The site on thioredoxin posed a problem of mixed chemistry. An exposed tryptophan and a run of methionine, valine and isoleucine side chains lay beside acidic residues and open stretches of backbone, spread over loops and a helix. A binder had to cover the greasy surface while leaving the polar groups with partners, either its own or water.

The target was thioredoxin: MIDVKDANFDAEVIAKSKTVPVLVDFWAAWCGPCRMLGPVLEKLETDFAGKFILAKVNVDENMAVASKYAIMSIPNVKLFRNGEIIDQFVGALAEEAVKKFLSKHL

The starting binder was a nanobody: QVQLVESGGGMVQPGGSLRLSCAASGFTFSDHWMSWVRRAPGKGPEWVSVITAIGKGTSYADSVEGRFTISRDNAKNTLYLQMNSLKPEDTALYYCARNKGFFPYTFDYWGQGTQVTVSS

Modelled complex:
């Protein structure tokens, strides 16, 4: 799991997604559903044993990235491969739903 | 219902200062990015500044950067704009606006505005 900022998003997400998929979680500390989803994503990163990397982007600290991807609501989750978004979802999903989402692509 | 009520406008000479306030109600203020937008006579709306929900991020239009400071007090549900080194070009109706989502230039609610007039 990586905390990603405006300054390193291109290196840690765009460039890195050319070698391993990067799952980006757009969140904020005041967001209740985000606090529920976060631990699920961290657990699944461990369970998938390096098949993807979890990156977390706090929208209150990273206006440029949040604006670039037109984040309208959180939690907002985007899966990157080869510098492109290949799938996404909005809202706190249960672990089995997130697992199905990931399994489609990994 | 969402309400945004601006205050603190007035007449000031060039080089002067004003502090605008915006009292917010009818929504969870601390969950939203907030902006100041102004409308000069005969012109369309111009975005001035934005602040993130807990105040960790700010951004300014080039025309005001270094002179204006946006801030917020989430305990009081109040947004502020400190305006220093005012110029005649800053004369406008100033609106408090709630940002839509996490995008600095899109708004879903704003108030009636407070007039700022900068002249000799």
């Amino acid at each position: 799991m990586i905390d990603v900022k405006d300054a390193n998003f291109d290196a840690e997400v765009i460039a890195k997604s050319k070698t391993v998929p990067v799952l980006v979680d757009f969140w904020a500390a005041w967001c209740g559903p985000c606090r529920m989803l976060g631990p699920v994503l961290e657990k699944l990163e461990t369970d998938f044993a390096g098949k993807f990397i979890l990156a977390k982007v706090n929208v209150d600290e990273n206006m440029a990235v949040a604006s670039k991807y037109a984040i309208m609501s959180i939690p907002n989750v985007k899966l990157f491969r080869n510098g492109e978004i290949i799938d996404q979802f909005v809202g706190a999903l249960a672990e089995e739903a997130v697992k199905k989402f990931l399994s489609k692509h990994l | 219902q969402v309400q945004l009520v601006e205050s603190g406008g007035g007449m000031v000479q060039p080089g002067g200062s004003l502090r605008l306030s915006c009292a917010a109600s009818g929504f969870t203020f601390s969950d939203h990015w907030m902006s100041w937008v102004r409308r000069a006579p005969g012109k369309g709306p111009e975005w001035v500044s934005v602040i993130t929900a807990i105040g960790k991020g700010t951004s300014y239009a080039d025309s005001v950067e270094g002179r204006f400071t946006i801030s917020r007090d989430n305990a009081k549900n109040t947004l502020y704009l400190q305006m220093n080194s005012l110029k005649p070009e800053d004369t406008a109706l100033y609106y408090c606006a709630r940002n839509k989502g996490f995008f600095p230039y899109t708004f879903d609610y704003w108030g009636q505005g407070t007039q700022v007039t900068v002249s000799s």

All structures were modelled and all binding effects were judged in silico, so nothing here was measured. Residues are numbered sequentially along each chain, rather than by an antibody scheme. Each mutant was built on the best design so far, called the template, and compared with it. CDR1, CDR2 and CDR3 are the nanobody's binding loops.

## Mutant 1: Phe103 to Ala

With Phe103 to Ala in CDR3, the binder was predicted to bind about as before. The phenyl ring had rested against target Ser67, which the alanine methyl hardly reached. Trimming a side chain to alanine tests what the rest of it contributes, and this ring apparently added little. The starting design remained the template.

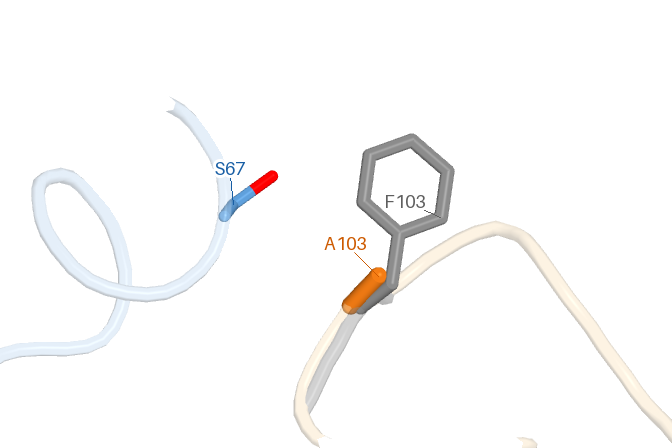
Phe103 to Ala beside target Ser67, with the old side chain in gray, the new one in orange and the target in blue. Dashes in these pictures mark polar contacts in a single prediction; the text counts only contacts that most of the models share.

## Mutant 2: Phe102 to Ser

The binder with Phe102 to Ser, also in CDR3, underperformed the template in predicted binding. Phe102 had nestled among target Trp30, Val59, Ile71, Met72, Ser73 and Ile74, while its backbone hydrogen-bonded to that of Ile71. The mutant could not be placed reliably on the target. A small, polar serine probably could not fill this largely hydrophobic pocket, and the edit was dropped.

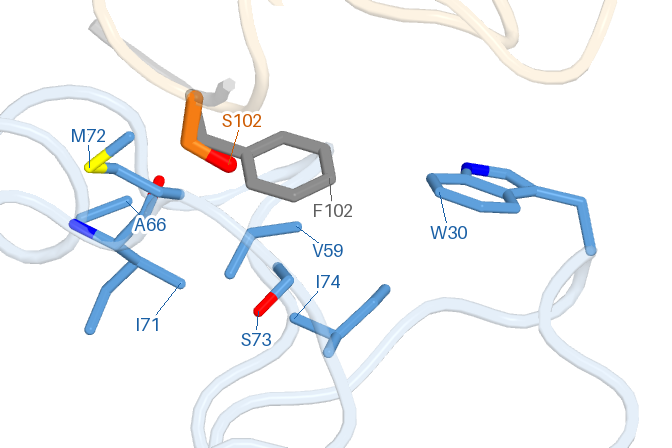
Phe102 to Ser among target Trp30, Val59, Ile71 and Ile74.

## Mutant 3: Gly101 to Tyr and Phe102 to Leu

Together, Gly101 to Tyr and Phe102 to Leu were expected to weaken binding. Gly101 had only grazed target Ile71 and Met72, and the new contacts were uncertain. Tyrosine may have crowded or stiffened CDR3, or leucine may have filled the pocket less well than a flat ring. The effects could not be separated, and neither edit was kept.

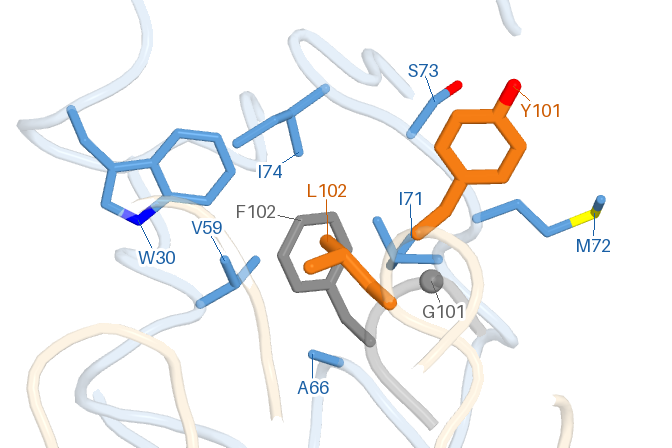
Gly101 to Tyr and Phe102 to Leu near target Trp30, Val59, Ile71 and Met72.

## Mutant 4: Ile54 to Arg

Ile54 to Arg in CDR2 left the binder's predicted potency about the same. Isoleucine had leaned on target Asp60. Arginine kept that contact, reached target Trp30 and made a backbone hydrogen bond to Asp60. The added contacts brought no clear benefit, perhaps because ordering a long, well-hydrated side chain has its own cost. Ile54 stayed.

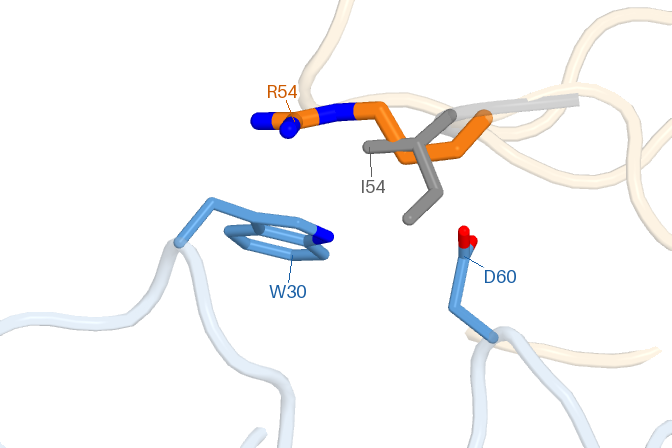
Ile54 to Arg beside target Trp30 and Asp60.

## Mutant 5: Pro104 to His

Pro104 to His in CDR3 gave a binder computed to be on par with the template. Proline had sat against Ser67 in the target helix, but no dependable structure emerged for histidine, so contacts could not explain the tie. It suggested only that proline was replaceable here. The template was unchanged.

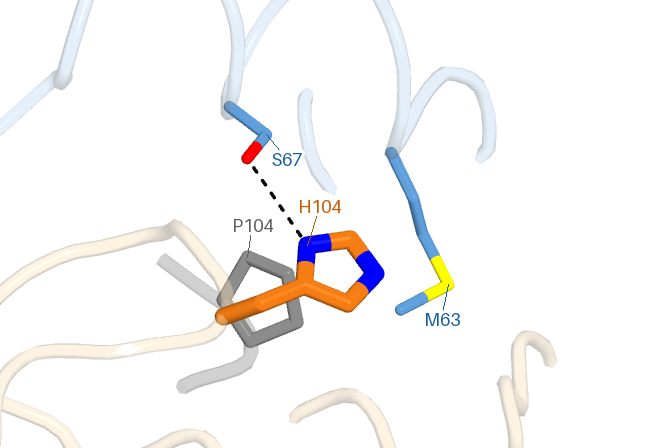
Pro104 to His near target Met63 and Ser67.

## Mutant 6: Thr52 to Val and Phe102 to Ile

The mutant carrying Thr52 to Val and Phe102 to Ile was predicted to bind less tightly than the template. In CDR2, Thr52 had touched target Asp60 and hydrogen-bonded to its backbone. Valine has a similar shape but no hydroxyl, while isoleucine took the aromatic ring out of the pocket. Either loss could have mattered, and the mutant's position on the target was unresolved. Both edits were discarded.

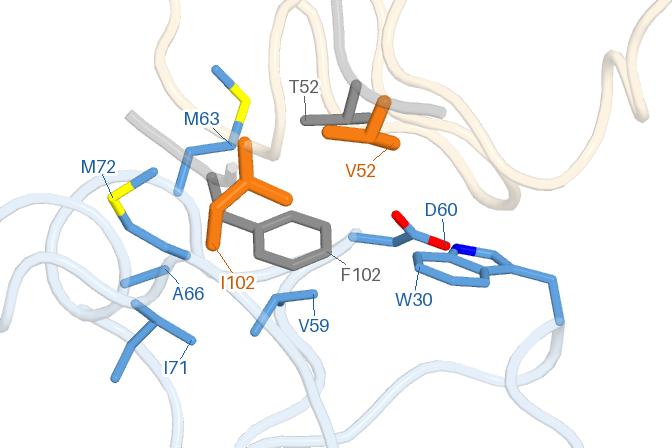
Thr52 to Val and Phe102 to Ile with target Trp30, Val59, Asp60 and Ile71.

## Mutant 7: Ala53 to Tyr

After Ala53 to Tyr in CDR2, the binder was expected to engage the target less readily. Alanine had fitted against target Trp30 while its backbone hydrogen-bonded to target Asp60. The tyrosine mutant had no trustworthy structure, but a bulky ring plausibly lacked room where the loop approached so closely. Ala53 was retained.

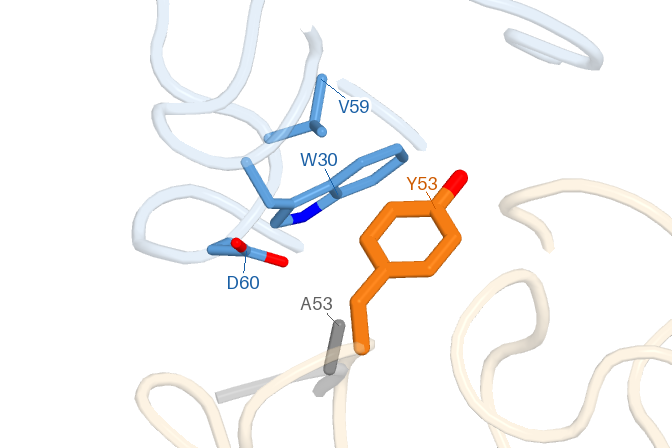
Ala53 to Tyr beside target Trp30, Val59 and Asp60.

## Mutant 8: Ser30 to Lys

The binder with Ser30 to Lys in CDR1 roughly matched the template in predicted binding. Its serine had only brushed target Trp30, and where the lysine lay remained uncertain. A position on the rim can often point a long, charged side chain into water, which may explain the tolerance. The edit was not carried forward.

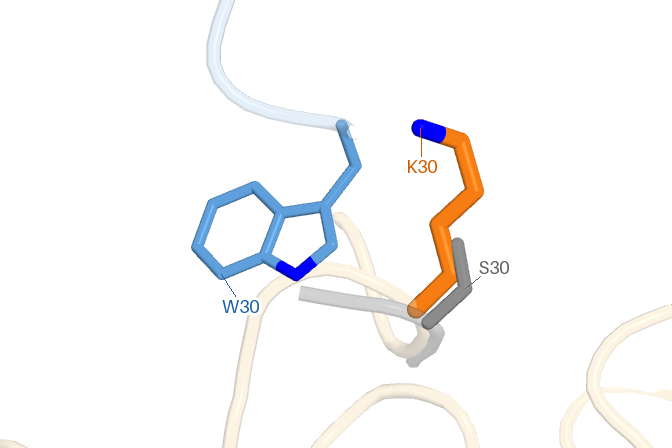
Binder Ser30 to Lys near target Trp30.

## Mutant 9: Ser59 to Tyr

Ser59 to Tyr in the binder's CDR2 was predicted to weaken binding. Serine had made only glancing contact with target Met63. Aromatic rings often pair well with methionine, but this mutant gave no reliable arrangement to inspect. Light contact need not mean spare room, and crowding was one possible cause. The template kept serine.

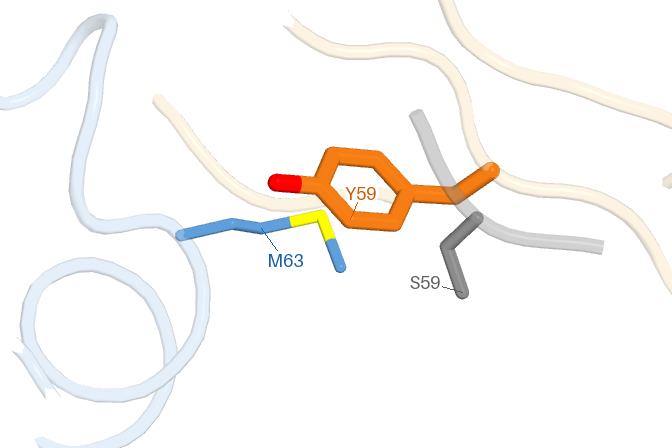
Binder Ser59 to Tyr near target Met63.

## Mutant 10: Asp31 to His

Asp31 to His in CDR1 rendered the binder far more potent in the prediction. Both side chains lay against target Trp30, but a carboxylate is costly to strip of water and is a poor partner for the face of an indole. Histidine offers an aromatic, mostly neutral ring, which probably suited the tryptophan better.

Elsewhere, binder Trp33 gained contact with target Ala66, and binder Lys56 lost its packing against target Glu61 while keeping the salt bridge. This mutant became the template.

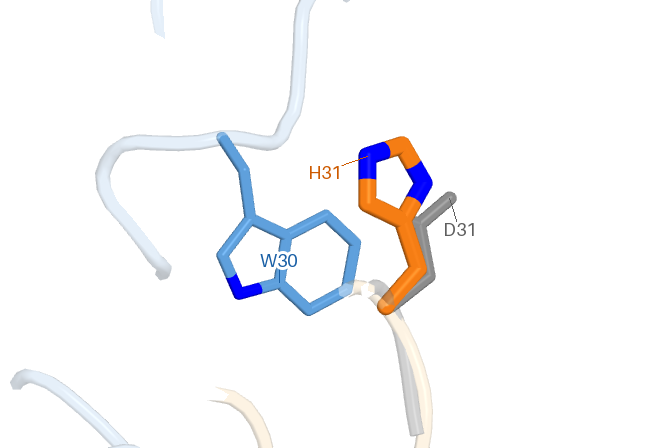
Asp31 to His against target Trp30.

## Mutant 11: Trp33 to Phe and Pro104 to Gly

Trp33 to Phe in CDR1, combined with Pro104 to Gly, gave a binder computed to be far looser than the new template. Phenylalanine still met target Met63 but no longer reached Ala66. Glycine gave up the contact with target Ser67 and found no lasting replacement, although binder Phe103 now touched target Met72. Both edits reduced coverage of the target helix, and glycine may also have loosened CDR3. Neither could be blamed alone, and both were dropped.

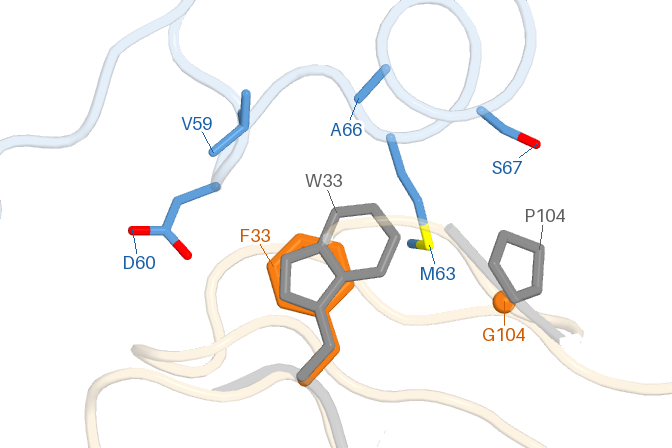
Trp33 to Phe and Pro104 to Gly near target Met63, Ala66 and Ser67.

## Mutant 12: Phe102 to Trp

The Phe102 to Trp mutant was modelled as binding less tightly than the template. Tryptophan kept the same pocket partners and the backbone bond to target Ile71, and binder Phe103 gained contact with target Met72. However, binder Ala53 lost both its contact with target Trp30 and its bond to Asp60, and binder Lys100 came away from Met72. The larger ring seemed to fit only by displacing other parts of the interface, so Phe102 stayed.

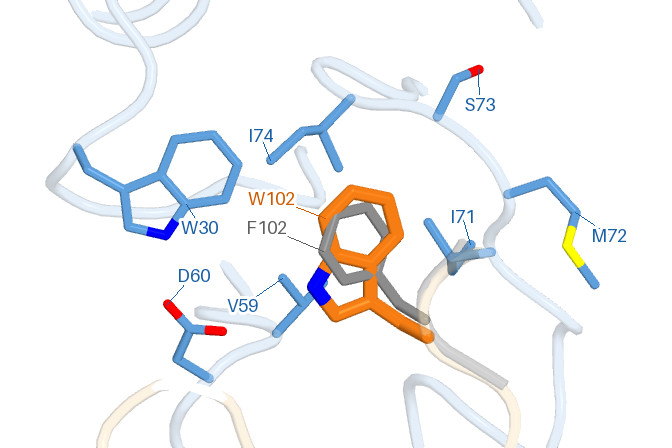
Phe102 to Trp among target Trp30, Val59, Ile71, Met72 and Ile74.

## Mutant 13: Phe102 to Leu and Phe103 to His

With Phe102 to Leu and Phe103 to His, the binder was predicted to bind less readily. Leucine held on to target Val59 and Ile71, including the backbone bond, but lost Trp30, Met72, Ser73 and Ile74. Binder Phe103 had touched target Ser67 and Ala70 in this template, whereas histidine touched only Ala70.

In CDR2, Thr52 parted from target Asp60, and Ala53 lost its hydrogen bond to it. An underfilled pocket would fit the earlier results at position 102, though histidine may have contributed. The pair was set aside.

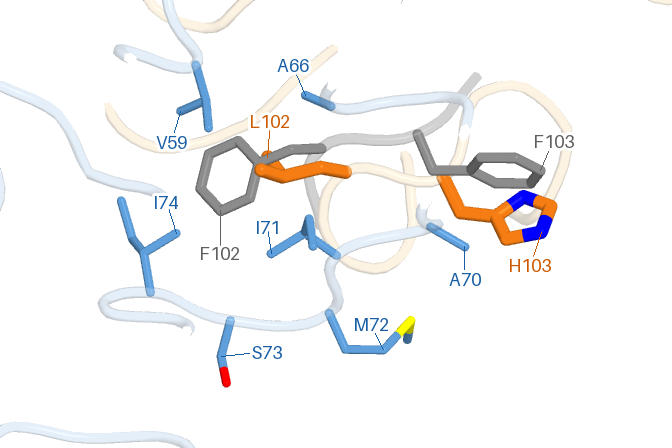
Phe102 to Leu and Phe103 to His near target Val59, Ala70, Ile71 and Met72.

## Mutant 14: Phe103 to Arg

The binder with Phe103 to Arg about equalled the template in computed binding. Its contacts shifted from target Ser67 and Ala70 to Ala70 and Met72. The hydrocarbon stem of arginine can lie along nonpolar groups while its charged tip stays wet, so this was probably an even exchange. The template kept Phe103.

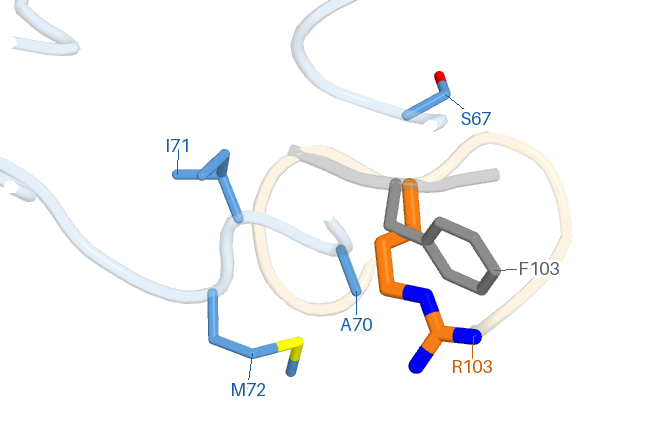
Phe103 to Arg beside target Ser67, Ala70 and Met72.

## Mutant 15: Thr58 to Asn

Thr58 to Asn in CDR2 was expected to leave binding essentially unchanged. Both residues merely skimmed target Met63. Swapping one modest polar side chain for another at the edge of the site apparently altered little, and the edit was not kept.

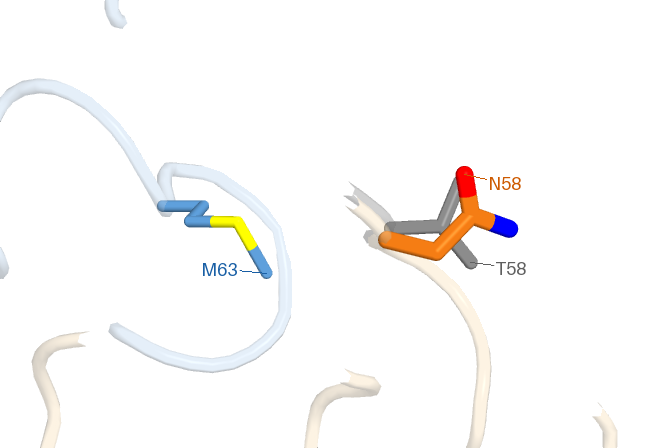
Thr58 to Asn near target Met63.

## Mutant 16: Thr52 to Leu

Thr52 to Leu lowered the binder's predicted potency. Like threonine in this template, leucine lay against target Asp60 and Met63, but it could not make the hydrogen bond to the Asp60 backbone.

The surroundings rearranged as well. Binder Trp33 and Ile54 gained hydrogen bonds to Asp60, and binder Pro104 reached Met63, while Trp33 left target Ala66 and the salt bridge from binder Lys56 to target Glu61 broke. The new contacts apparently did not make up for the missing hydroxyl and added bulk, and Thr52 stayed.

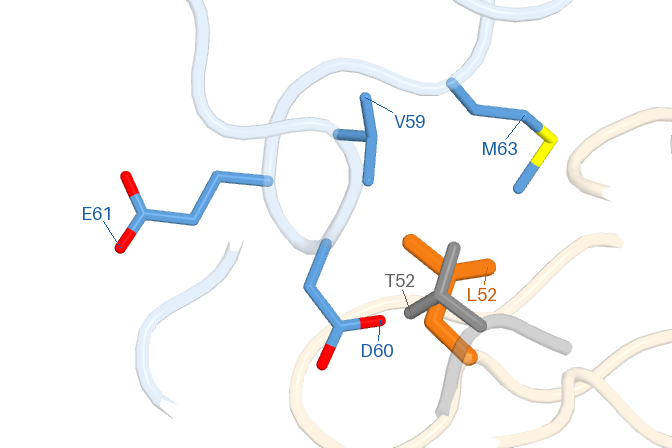
Thr52 to Leu beside target Asp60, Glu61 and Met63.

## Mutant 17: Phe103 to Arg and Pro104 to Arg

Phe103 to Arg together with Pro104 to Arg gave a binder computed to be tighter than the template. Arg103 again traded target Ser67 for Met72 while keeping Ala70. Where proline had simply rested on Ser67, Arg104 made a backbone hydrogen bond to it and lay against target Met63. The backbone of binder Phe102 also gained a bond to the Ser67 backbone.

Since Phe103 to Arg alone had been neutral on the same template, the gain appeared to need Arg104, by itself or in concert with its neighbour. Removing proline frees a backbone amide and relaxes the loop. Yet histidine had brought no gain there, and glycine had been part of a much poorer pair, so the long side chain probably mattered too. Both edits entered the template.

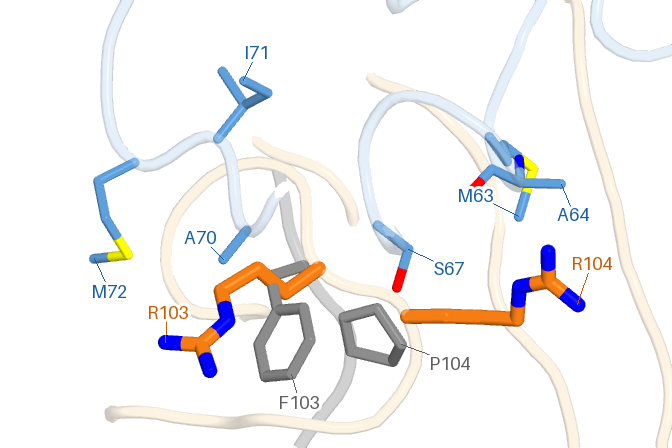
Phe103 to Arg and Pro104 to Arg along target Met63, Ala64, Ser67, Ala70 and Met72.

## Mutant 18: Thr52 to Ser

The Thr52 to Ser mutant was predicted to bind more tightly than the template. Serine preserved the hydrogen bond to the backbone of target Asp60 and the contacts with Asp60 and Met63. Binder Gly57 now formed a backbone-to-backbone bond with Asp60, and binder Lys56 settled against target Glu61 again.

Shedding a methyl while keeping the hydroxyl probably let CDR2 sit closer. That reading agreed with the poorer leucine and valine mutants, both lacking the hydroxyl, although valine was never tested alone. Ser52 was carried forward.

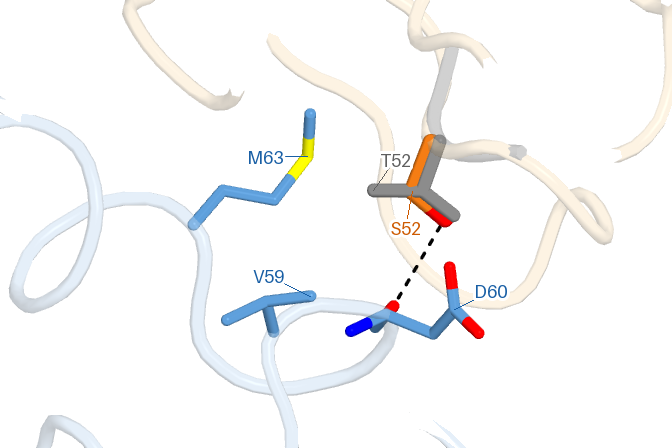
Thr52 to Ser beside target Val59, Asp60 and Met63.

## Mutant 19: Lys56 to Arg and Arg103 to Phe

With Lys56 to Arg and Arg103 to Phe, the binder was expected to bind less readily. Arg56 kept both the packing and the salt bridge with target Glu61, and Phe103 touched target Ser67 as well as Ala70 and Met72. However, binder Lys100 lost Met72, and binder Phe102 lost its backbone bond to Ser67. These losses in CDR3 hinted that Arg103 helped shape the loop once Arg104 was present, but an effect of Arg56 could not be excluded. Neither edit was kept.

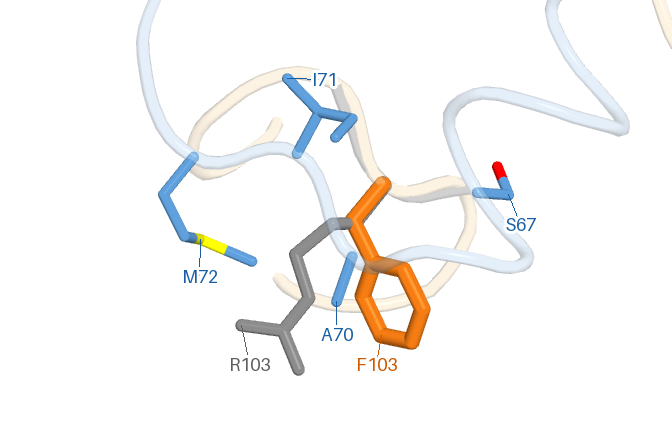
Arg103 to Phe beside target Ser67, Ala70 and Met72.

## What the target asked of a binder

The best design was mutant 18, which carried Asp31 to His, Thr52 to Ser, Phe103 to Arg and Pro104 to Arg. It was predicted to bind far better than the start, and its interface was modelled with confidence.

Its sequence was: QVQLVESGGGMVQPGGSLRLSCAASGFTFSHHWMSWVRRAPGKGPEWVSVISAIGKGTSYADSVEGRFTISRDNAKNTLYLQMNSLKPEDTALYYCARNKGFRRYTFDYWGQGTQVTVSS

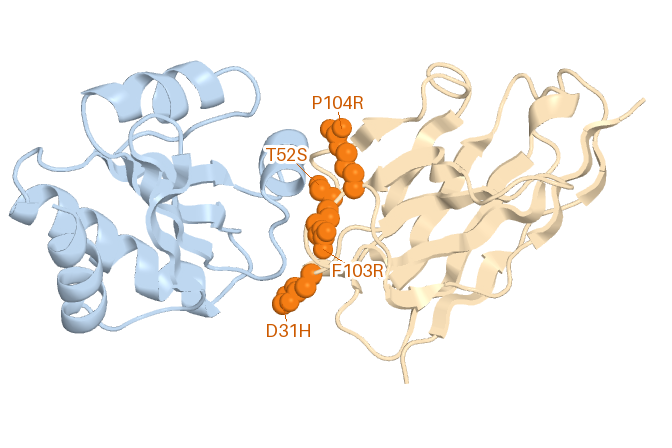
The whole final complex, with the target in pale blue, the binder in pale orange and the side chains that differ from the start as orange spheres.

The predictions favored phenylalanine at binder position 102, seated among target Trp30, Val59 and Ile71 to Ile74, with backbone bonds to Ser67 and Ile71. Beside it they favored the arginine pair at 103 and 104, which in the final model covered target Ala70 and Met72, and Ala64 and Ser67, respectively. In CDR1, the largest predicted gain came from histidine in place of an acid at 31, against target Trp30, while binder Trp33 covered target Met63 and Ala66.

Around the target's acidic loop, the predictions favored small CDR2 residues: serine at 52 to bond with the Asp60 backbone, and alanine at 53. Binder Lys56 supplied a positive partner for target Glu61. The edits tried at binder positions 30, 54 and 58 made little difference.

The predictions disfavored shrinking or enlarging the binder's Phe102, adding bulk at 52, 53 or 59, and trimming 33 and 104 together. Overall, they favored rings of well-matched size on the hydrophobic surface, flanked by loops lying close enough to hydrogen-bond with the target's backbone.